# Fitting a nanobody to an Hpt domain-containing protein

This site poses a problem of mixed chemistry. The target, an Hpt domain-containing protein from Mycetocola sp., presents helices with greasy side chains close to acidic and basic ones. A binder must cover the nonpolar surface while leaving each nearby charge either a partner or access to water. Nothing here has been assayed: all structures and effects on binding are computed predictions.

Target: MVNIPLLTAPAPGDAGHPPLLDLLVLEVLLAELDQDDAGLDAFLEAFMSLWPERLRRVEKSITAGDHAAGFDSALSIKVSCSMVGASRLSACGARLESLIQAKRFDEAPAMLETLRTVGEQTLSALAAVRDRGLAA

Starting nanobody: QVQLQESGGGLVQSGGSLRLSCAASRNINSFLMIGWYRQAPGNQRELVASIIGGKLTVYVDSVKGRFTISRDIAENTVYLQMNSLNPEDTAVYYCKGEEARGKKEYNYWGKGTQVTVSS

Structure prediction before any mutation:
Amino acid sequence: MVNIPLLTAPAPGDAGHPPLLDLLVLEVLLAELDQDDAGLDAFLEAFMSLWPERLRRVEKSITAGDHAAGFDSALSIKVSCSMVGASRLSACGARLESLIQAKRFDEAPAMLETLRTVGEQTLSALAAVRDRGLAA
Amino acid sequence: QVQLQESGGGLVQSGGSLRLSCAASRNINSFLMIGWYRQAPGNQRELVASIIGGKLTVYVDSVKGRFTISRDIAENTVYLQMNSLNPEDTAVYYCKGEEARGKKEYNYWGKGTQVTVSS
């Protein structure tokens, strides 16, 4: 059984923006994979391929006022992003999750454009890691 | 449709151990991810431990070294062995499974099992 070092709390200075990617998370993940670059690439590919569906699901949930589905979708984004070091996108998911839990539903739609924009930036950054490796 | 059922929760003294079980209604080998989340009163639900792609395990820092996630494919069951429990571990623990079929994702939650750690 392979142990991956655990997700940590958001980086210090949450009032500022977390980095788009926390490369230390990816370095630790690669180390837990015994430097299996192909395994890391497959893990990143899985994340990138599912992002459009994760974004669509949260957009649908928020637009429909389905707060339970919205909460679950935001939590899924927060967790999956943390696992690949996508710290900024994870923070976006956490913010949306908090808004829904606090029943501030009128503020949730504003997070959808942020999720789309940060998501696109994150996927581009992850693709660069896949193509160039962590040492680049 | 997948059903997930947790068991093994209860009341335990600080320093004690519990083993949680999550029984799935069908083959868990196809899951992208299956694992445990917890939610304490007044807090957001958080990841505790998960098995990803049937191979990789992840843990939140606060439980690393104390909790162990494992699975039994033949029994379609995922376990969380919780040792050296402390009151901060008190929460409802939920099993979550994630499946990808093509570009679609399906999520399944159990109903949760209460874990209470007394000082």
């Amino acid at each position: 059984m392979v142990n991956i070092p655990l997700l940590t709390a958001p980086a210090p200075g949450d009032a500022g923006h977390p980095p788009l990617l926390d490369l230390l998370v990816l370095e630790v993940l690669l180390a837990e994979l015994d430097q299996d670059d192909a395994g890391l690439d497959a893990f990143l590919e899985a994340f990138m391929s599912l992002w459009p569906e994760r974004l669509r699901r949260v957009e649908k949930s928020i637009t429909a006022g389905d707060h339970a589905a919205g909460f679950d979708s935001a939590l899924s984004i927060k967790v999956s992003c943390s696992m690949v070091g996508a710290s900024r996108l994870s923070a976006c998911g956490a913010r949306l999750e908090s808004l829904i839990q606090a029943k501030r539903f009128d503020e949730a739609p504003a997070m959808l454009e942020t999720l789309r924009t940060v998501g696109e930036q994150t996927l581009s950054a992850l693709a660069a890691v896949r193509d160039r490796g962590l040492a680049a | 449709q997948v059903q997930l059922q947790e068991s093994g929760g209860g009341l335990v003294q600080s320093g004690g151990s519990l083993r949680l079980s999550c029984a799935a209604s069908r083959n868990i080998n196809s899951f992208l991810m299956i694992g445990w989340y917890r939610q304490a009163p007044g807090n957001q639900r958080e990841l505790v431990a998960s098995i990803i792609g049937g191979k990789l395990t992840v843990y939140v820092d606060s439980v690393k070294g104390r909790f162990t996630i494992s699975r039994d494919i033949a029994e379609n069951t995922v376990y969380l062995q919780m040792n050296s429990l402390n009151p901060e571990d008190t929460a409802v623990y939920y099993c979550k499974g994630e499946e990808a079929r093509g570009k679609k994702e399906y999520n399944y939650w159990g109903k949760g099992t209460q874990v209470t750690v007394s000082s």

Numbering is sequential along each chain, without an antibody scheme. Initially, binder M33 and I52 lie against target M83, framework Y37 and L47 meet target V79, and CDR3 forms salt bridges to target R54, R57 and D72. Each trial alters the best binder so far, called the reference.

1. K55Y and V58I change CDR2, where K55 has no steady partner and V58 touches target I4. Introduced into this binder, the pair is a large predicted setback for binding. Y55 reaches target L33, I58 keeps target I4, and binder L32 gains target L50, so the contacts do not explain the loss.

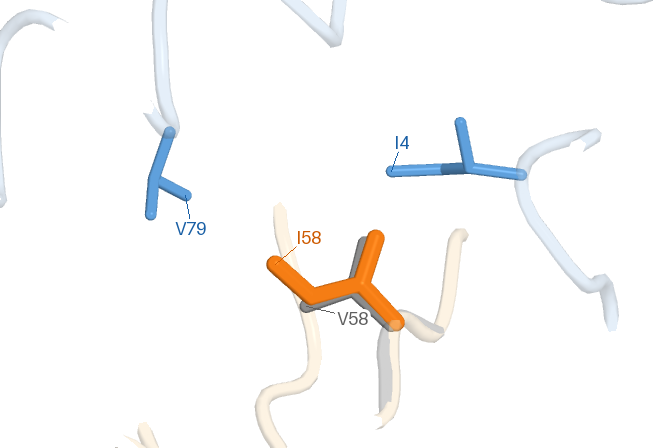
V58I near target I4 and V79, with the old binder laid onto the new pose (old side chain gray, new orange, target blue). Here and below, any dashes link polar atoms that lie close in one sampled model; the text goes by what most predictions agree on, which may be fewer bonds.

2. A100L enlarges a CDR3 alanine that rests on target L50. In silico, it should lower affinity. Leucine meets the same residue and finds no other, suggesting that extra bulk has little to offer here.

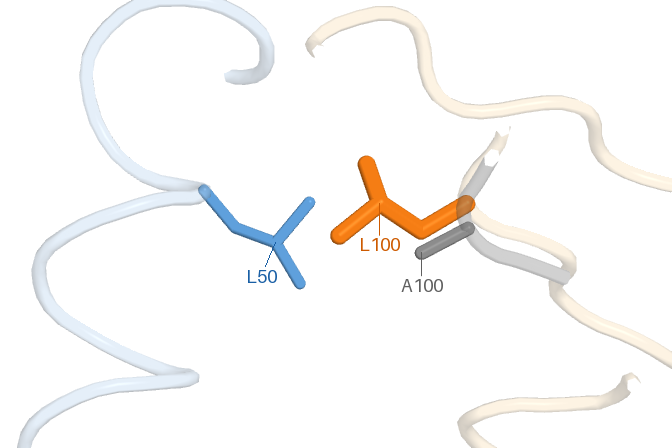
A100L beside target L50.

3. K55W alone replaces the unengaged CDR2 lysine. The prediction flags a possible large affinity loss. The binder can no longer be placed reliably. Together with trial 1, this suggests that a bulky aromatic suits position 55 poorly.

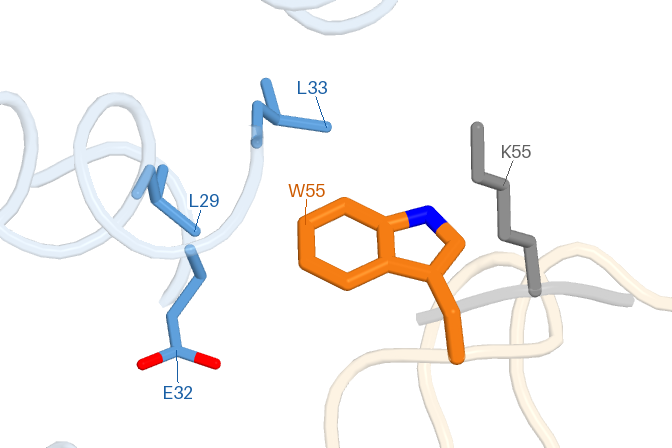
K55W with target L29, E32 and L33.

4. L56V shortens a side chain touching target V2 and L33, while K96R alters the salt-bridge partner of target D72. The computed outcome is a large loss of binding. Both substitutions are conservative, yet no dependable complex emerges, and neither can be blamed separately.

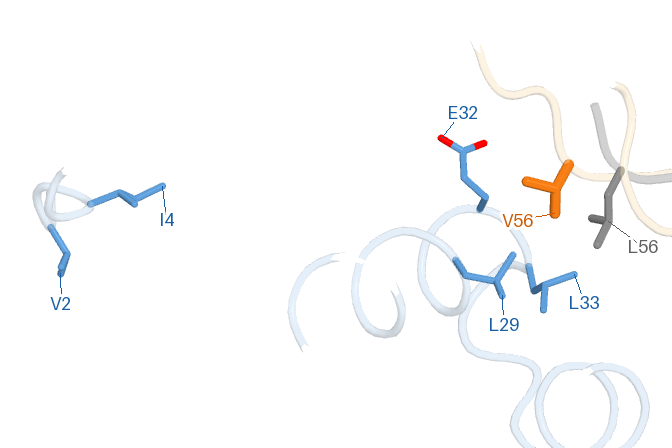
L56V among target V2, I4, L29, E32 and L33.

5. L56Y and V58T put hydroxyl-bearing residues where the binder meets target V2, L33 and I4. As modelled, they seem to hurt binding badly. The binding geometry becomes uncertain. Bulk at 56 or polarity at 58 could be responsible.

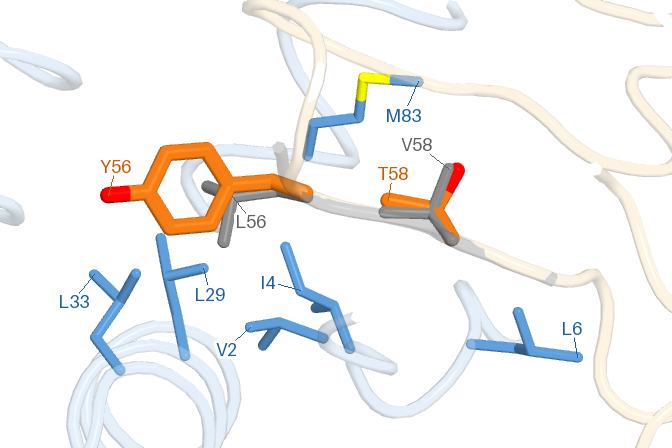
L56Y and V58T laid onto the earlier design's pose, near target V2, I4, L33 and M83.

6. L56H replaces the same leucine, and T57V changes a residue whose backbone hydrogen-bonds to that of target V2. Together they are a large predicted setback. Again there is no trustworthy pose. Histidine may be too polar to replace leucine, though the valine could also matter.

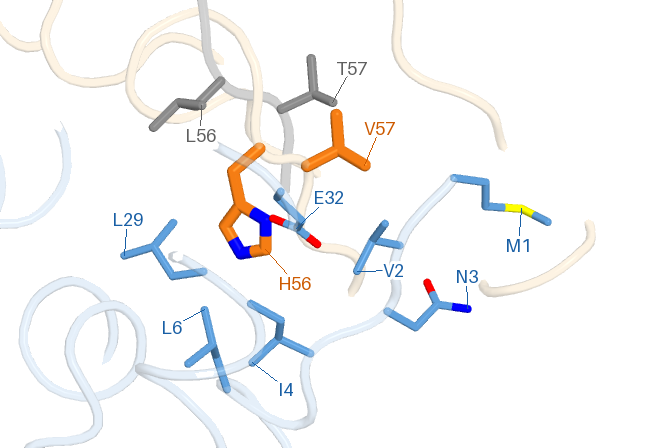
L56H and T57V near target V2, I4, L29 and E32.

7. Y59L replaces a CDR2 tyrosine that only grazes target M1, N3, I4, P5 and L7. In silico, it should raise affinity, and it joins the reference. L59 settles against target M1 and makes a backbone hydrogen bond with target V2. The smaller side chain probably lets the two main chains approach.

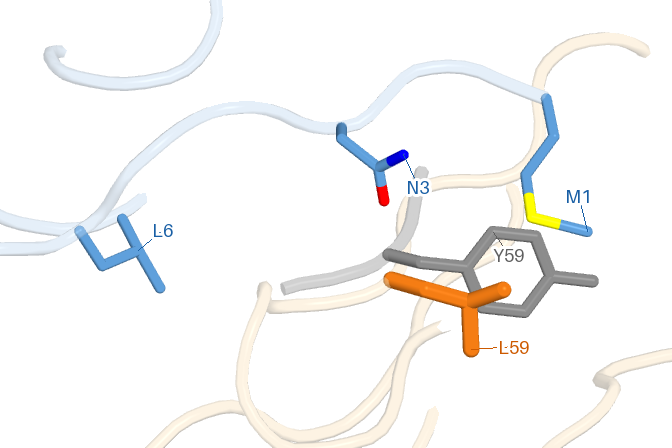
Y59L with target M1, N3 and L6.

8. L32P changes a CDR1 residue brushing target L50 and R54, and V58Y one now touching target I4 and M83. The prediction flags a possible affinity loss. P32 meets target L50 and binder E98 bonds to target S76, but Y58 retains only target M83. Proline may strain the loop, although its effect is not isolated.

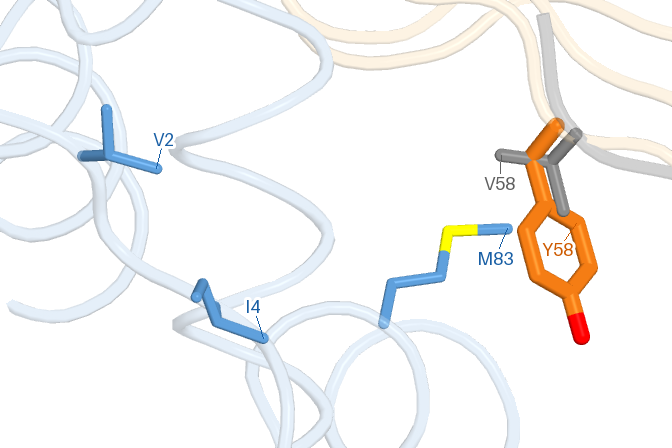
V58Y near target V2, I4 and M83.

9. M33Y and I52S change residues covering target M83, with I52 also against target F43. The computed outcome is a large loss of binding. Those contacts persist, Y33 adds target S80, and binder L56 trades target E32 for I4. Serine probably covers the greasy patch less well, or tyrosine may crowd it.

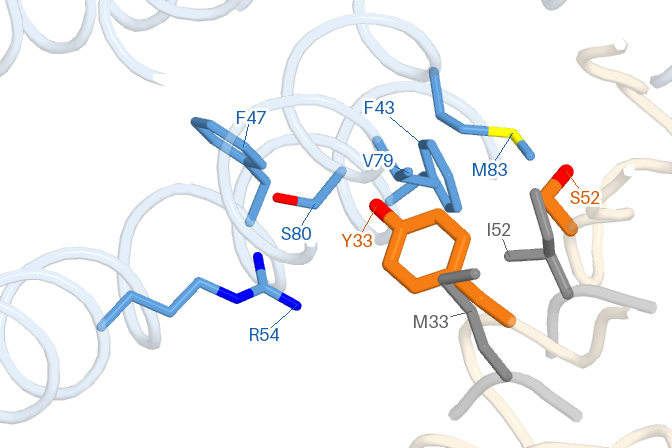
M33Y and I52S around target F43, V79, S80 and M83.

10. L32Y replaces the leucine skimming target L50 and R54, while I52L reshapes the contact with target F43 and M83. As modelled, they seem not to matter for binding, and the reference stays. L52 keeps both partners and Y32 only brushes target R54. A similarly sized hydrophobe appears acceptable at 52.

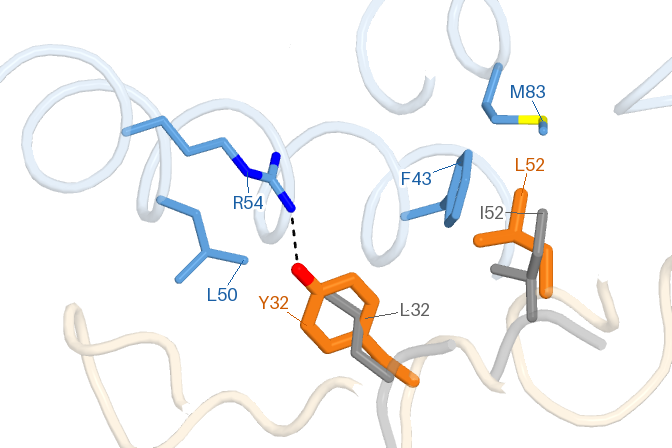
I52L and L32Y with target F43, L50, R54 and M83.

11. L56A trims a residue now against target E32 and L33, and V58F enlarges one against target I4 and M83. Introduced together, they are a large predicted improvement, and both enter the reference. A56 keeps its partners and F58 lies on target M83. Binder L32 and M33 gain target F43, and binder T57 gains a backbone hydrogen bond to target E32. Redistributing bulk may seat the loops more closely, but the credit belongs to the pair.

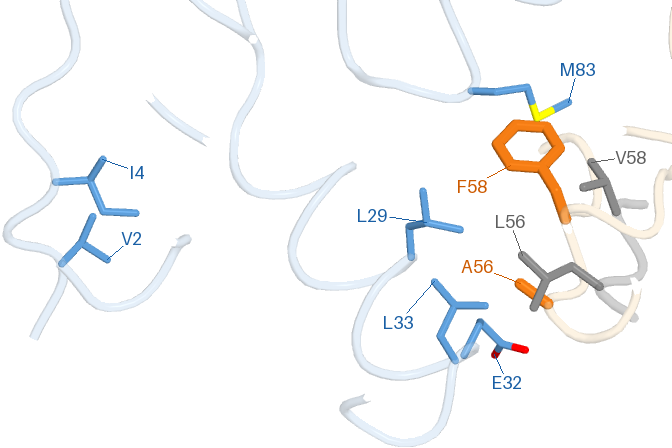
L56A and V58F near target I4, E32, L33 and M83.

12. I52M alters the contact with target F43 and M83, and A56K that with target E32 and L33. In silico, they should lower affinity sharply. M52 adds target V84, but K56 moves to target L29, and binder M33, K55 and T57 lose contacts with target F43, L33 and E32, respectively. The long lysine plausibly unseats the loop.

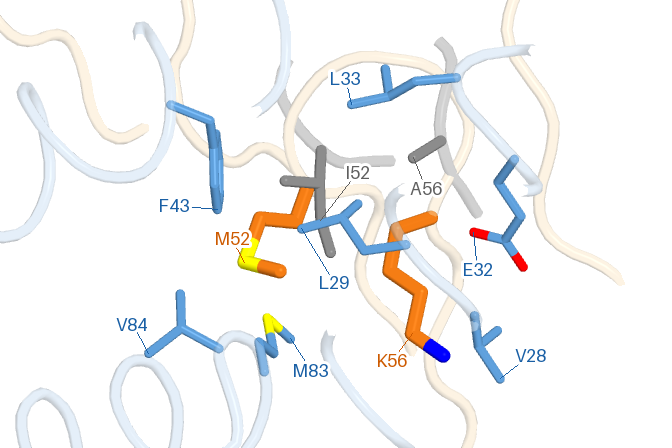
I52M and A56K among target L29, E32, L33, F43, M83 and V84.

13. A56L restores leucine beside target E32 and L33, while E105R reverses a charge paired with target R54 and R57. The prediction flags a possible large affinity loss. No reliable arrangement is found. Repulsion between arginines is likely, though undoing part of trial 11 may contribute.

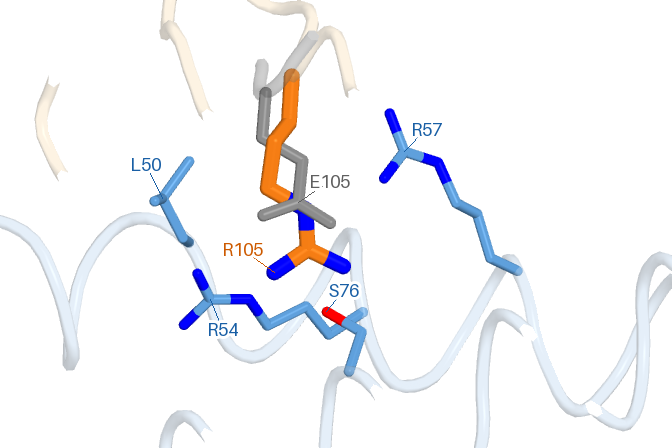
E105R laid onto the earlier design's pose, with target L50, R54, R57 and S76.

14. K103L changes a CDR3 lysine grazing target S49, L50 and E53, and E105D shortens the acid paired with the target arginines. The computed outcome is a large loss of binding. L103 stays peripheral, while D105 keeps the salt bridges but stops nestling against target R54. Glutamate's reach may matter, or an exposed leucine may be costly.

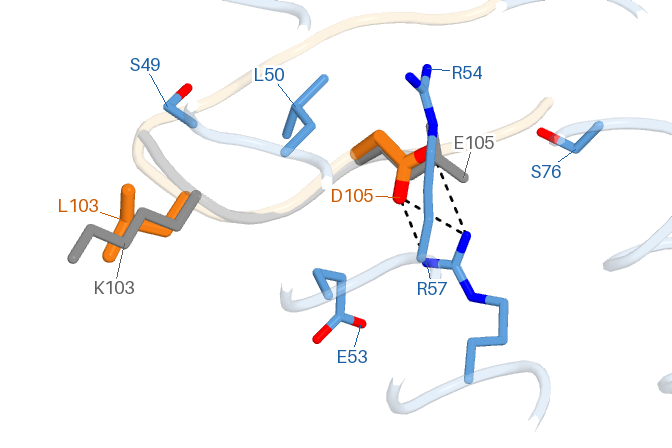
E105D and K103L near target S49, L50, E53, R54 and R57.

15. S50N changes a CDR2 serine at the edge of target M83, and R101K a CDR3 residue with no steady partner. As modelled, they seem to help binding, and both join the reference. N50 only skims target V79 and M83, and K101 remains free, leaving the gain unexplained.

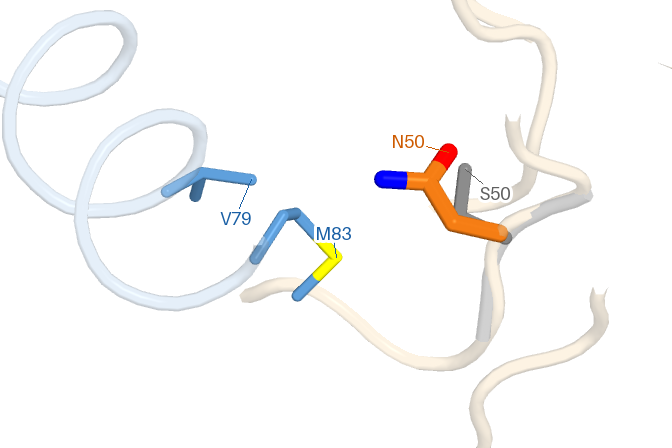
S50N beside target V79 and M83.

16. L32N replaces a leucine now against target F43 and A46, and K96V a lysine now just brushing target S76. In this binder, they are a large predicted setback. N32 loses target A46 and V96 has no steady partner. Binder W109 loses its hold on target D72 and L75, though binder G102 bonds to target S49. Reduced nonpolar coverage is one possible cause.

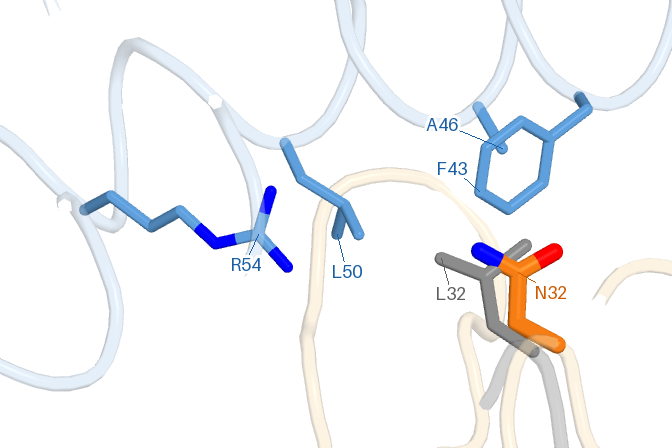
L32N with target F43, A46, L50 and R54.

17. K55G removes a side chain that now touches target L33, hydrogen-bonds to its backbone and pairs with target D34. F58Y adds a hydroxyl to the ring on target M83. In silico, the pair should not appreciably alter affinity, so the reference stands. Y58 keeps target M83, while G55 merely grazes target L33 and binder M33 and W109 lose contacts. The contacts do not explain why this costs so little.

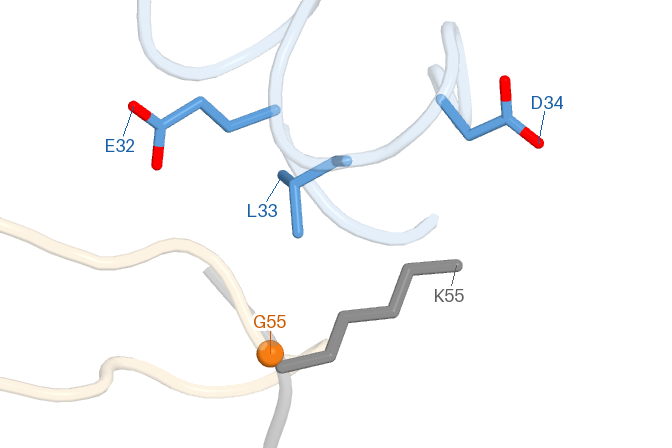
K55G near target E32, L33 and D34.

The best design is the reference from trial 15, carrying S50N, L56A, V58F, Y59L and R101K. It is predicted to bind far better than the start, with a confidently modelled interface.

Final nanobody: QVQLQESGGGLVQSGGSLRLSCAASRNINSFLMIGWYRQAPGNQRELVANIIGGKATFLVDSVKGRFTISRDIAENTVYLQMNSLNPEDTAVYYCKGEEAKGKKEYNYWGKGTQVTVSS

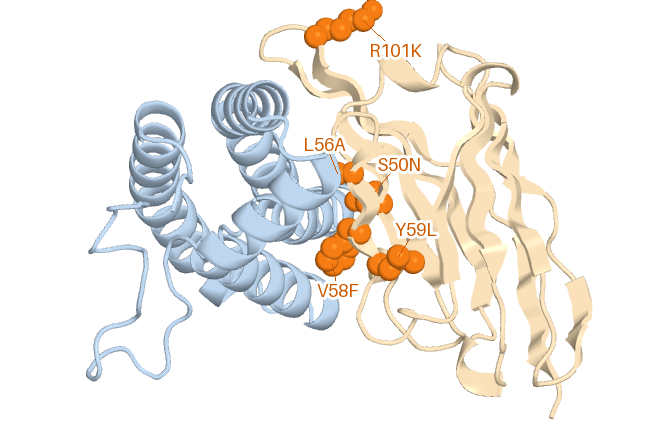
The final complex, with the target pale blue, the binder pale orange and side chains that differ from the start as orange spheres.

The predictions favor a nonpolar center: binder L32, M33, I52 and F58 cover the patch around target F43 and M83, while framework Y37, L47 and W109 cover the stretch around target L75 and V79. Leucine at 52 and tyrosine at 58 each appear tolerable in some combinations. CDR2 fares best with a small residue at 56 paired with an aromatic at 58, plus leucine at 59, the only gain traced to a single substitution.

At the polar edges, the favored binder offers T57 to target E32 and a full-length glutamate, E105, to target R54 and R57. Binder K55 pairs with target D34 but seems dispensable. The predictions argue directly against tryptophan at 55 and leucine at 100. Less certainly, since these changes come in pairs, they disfavor large residues at 56, small polar residues at 32 or 52, and a shortened or reversed charge at 105.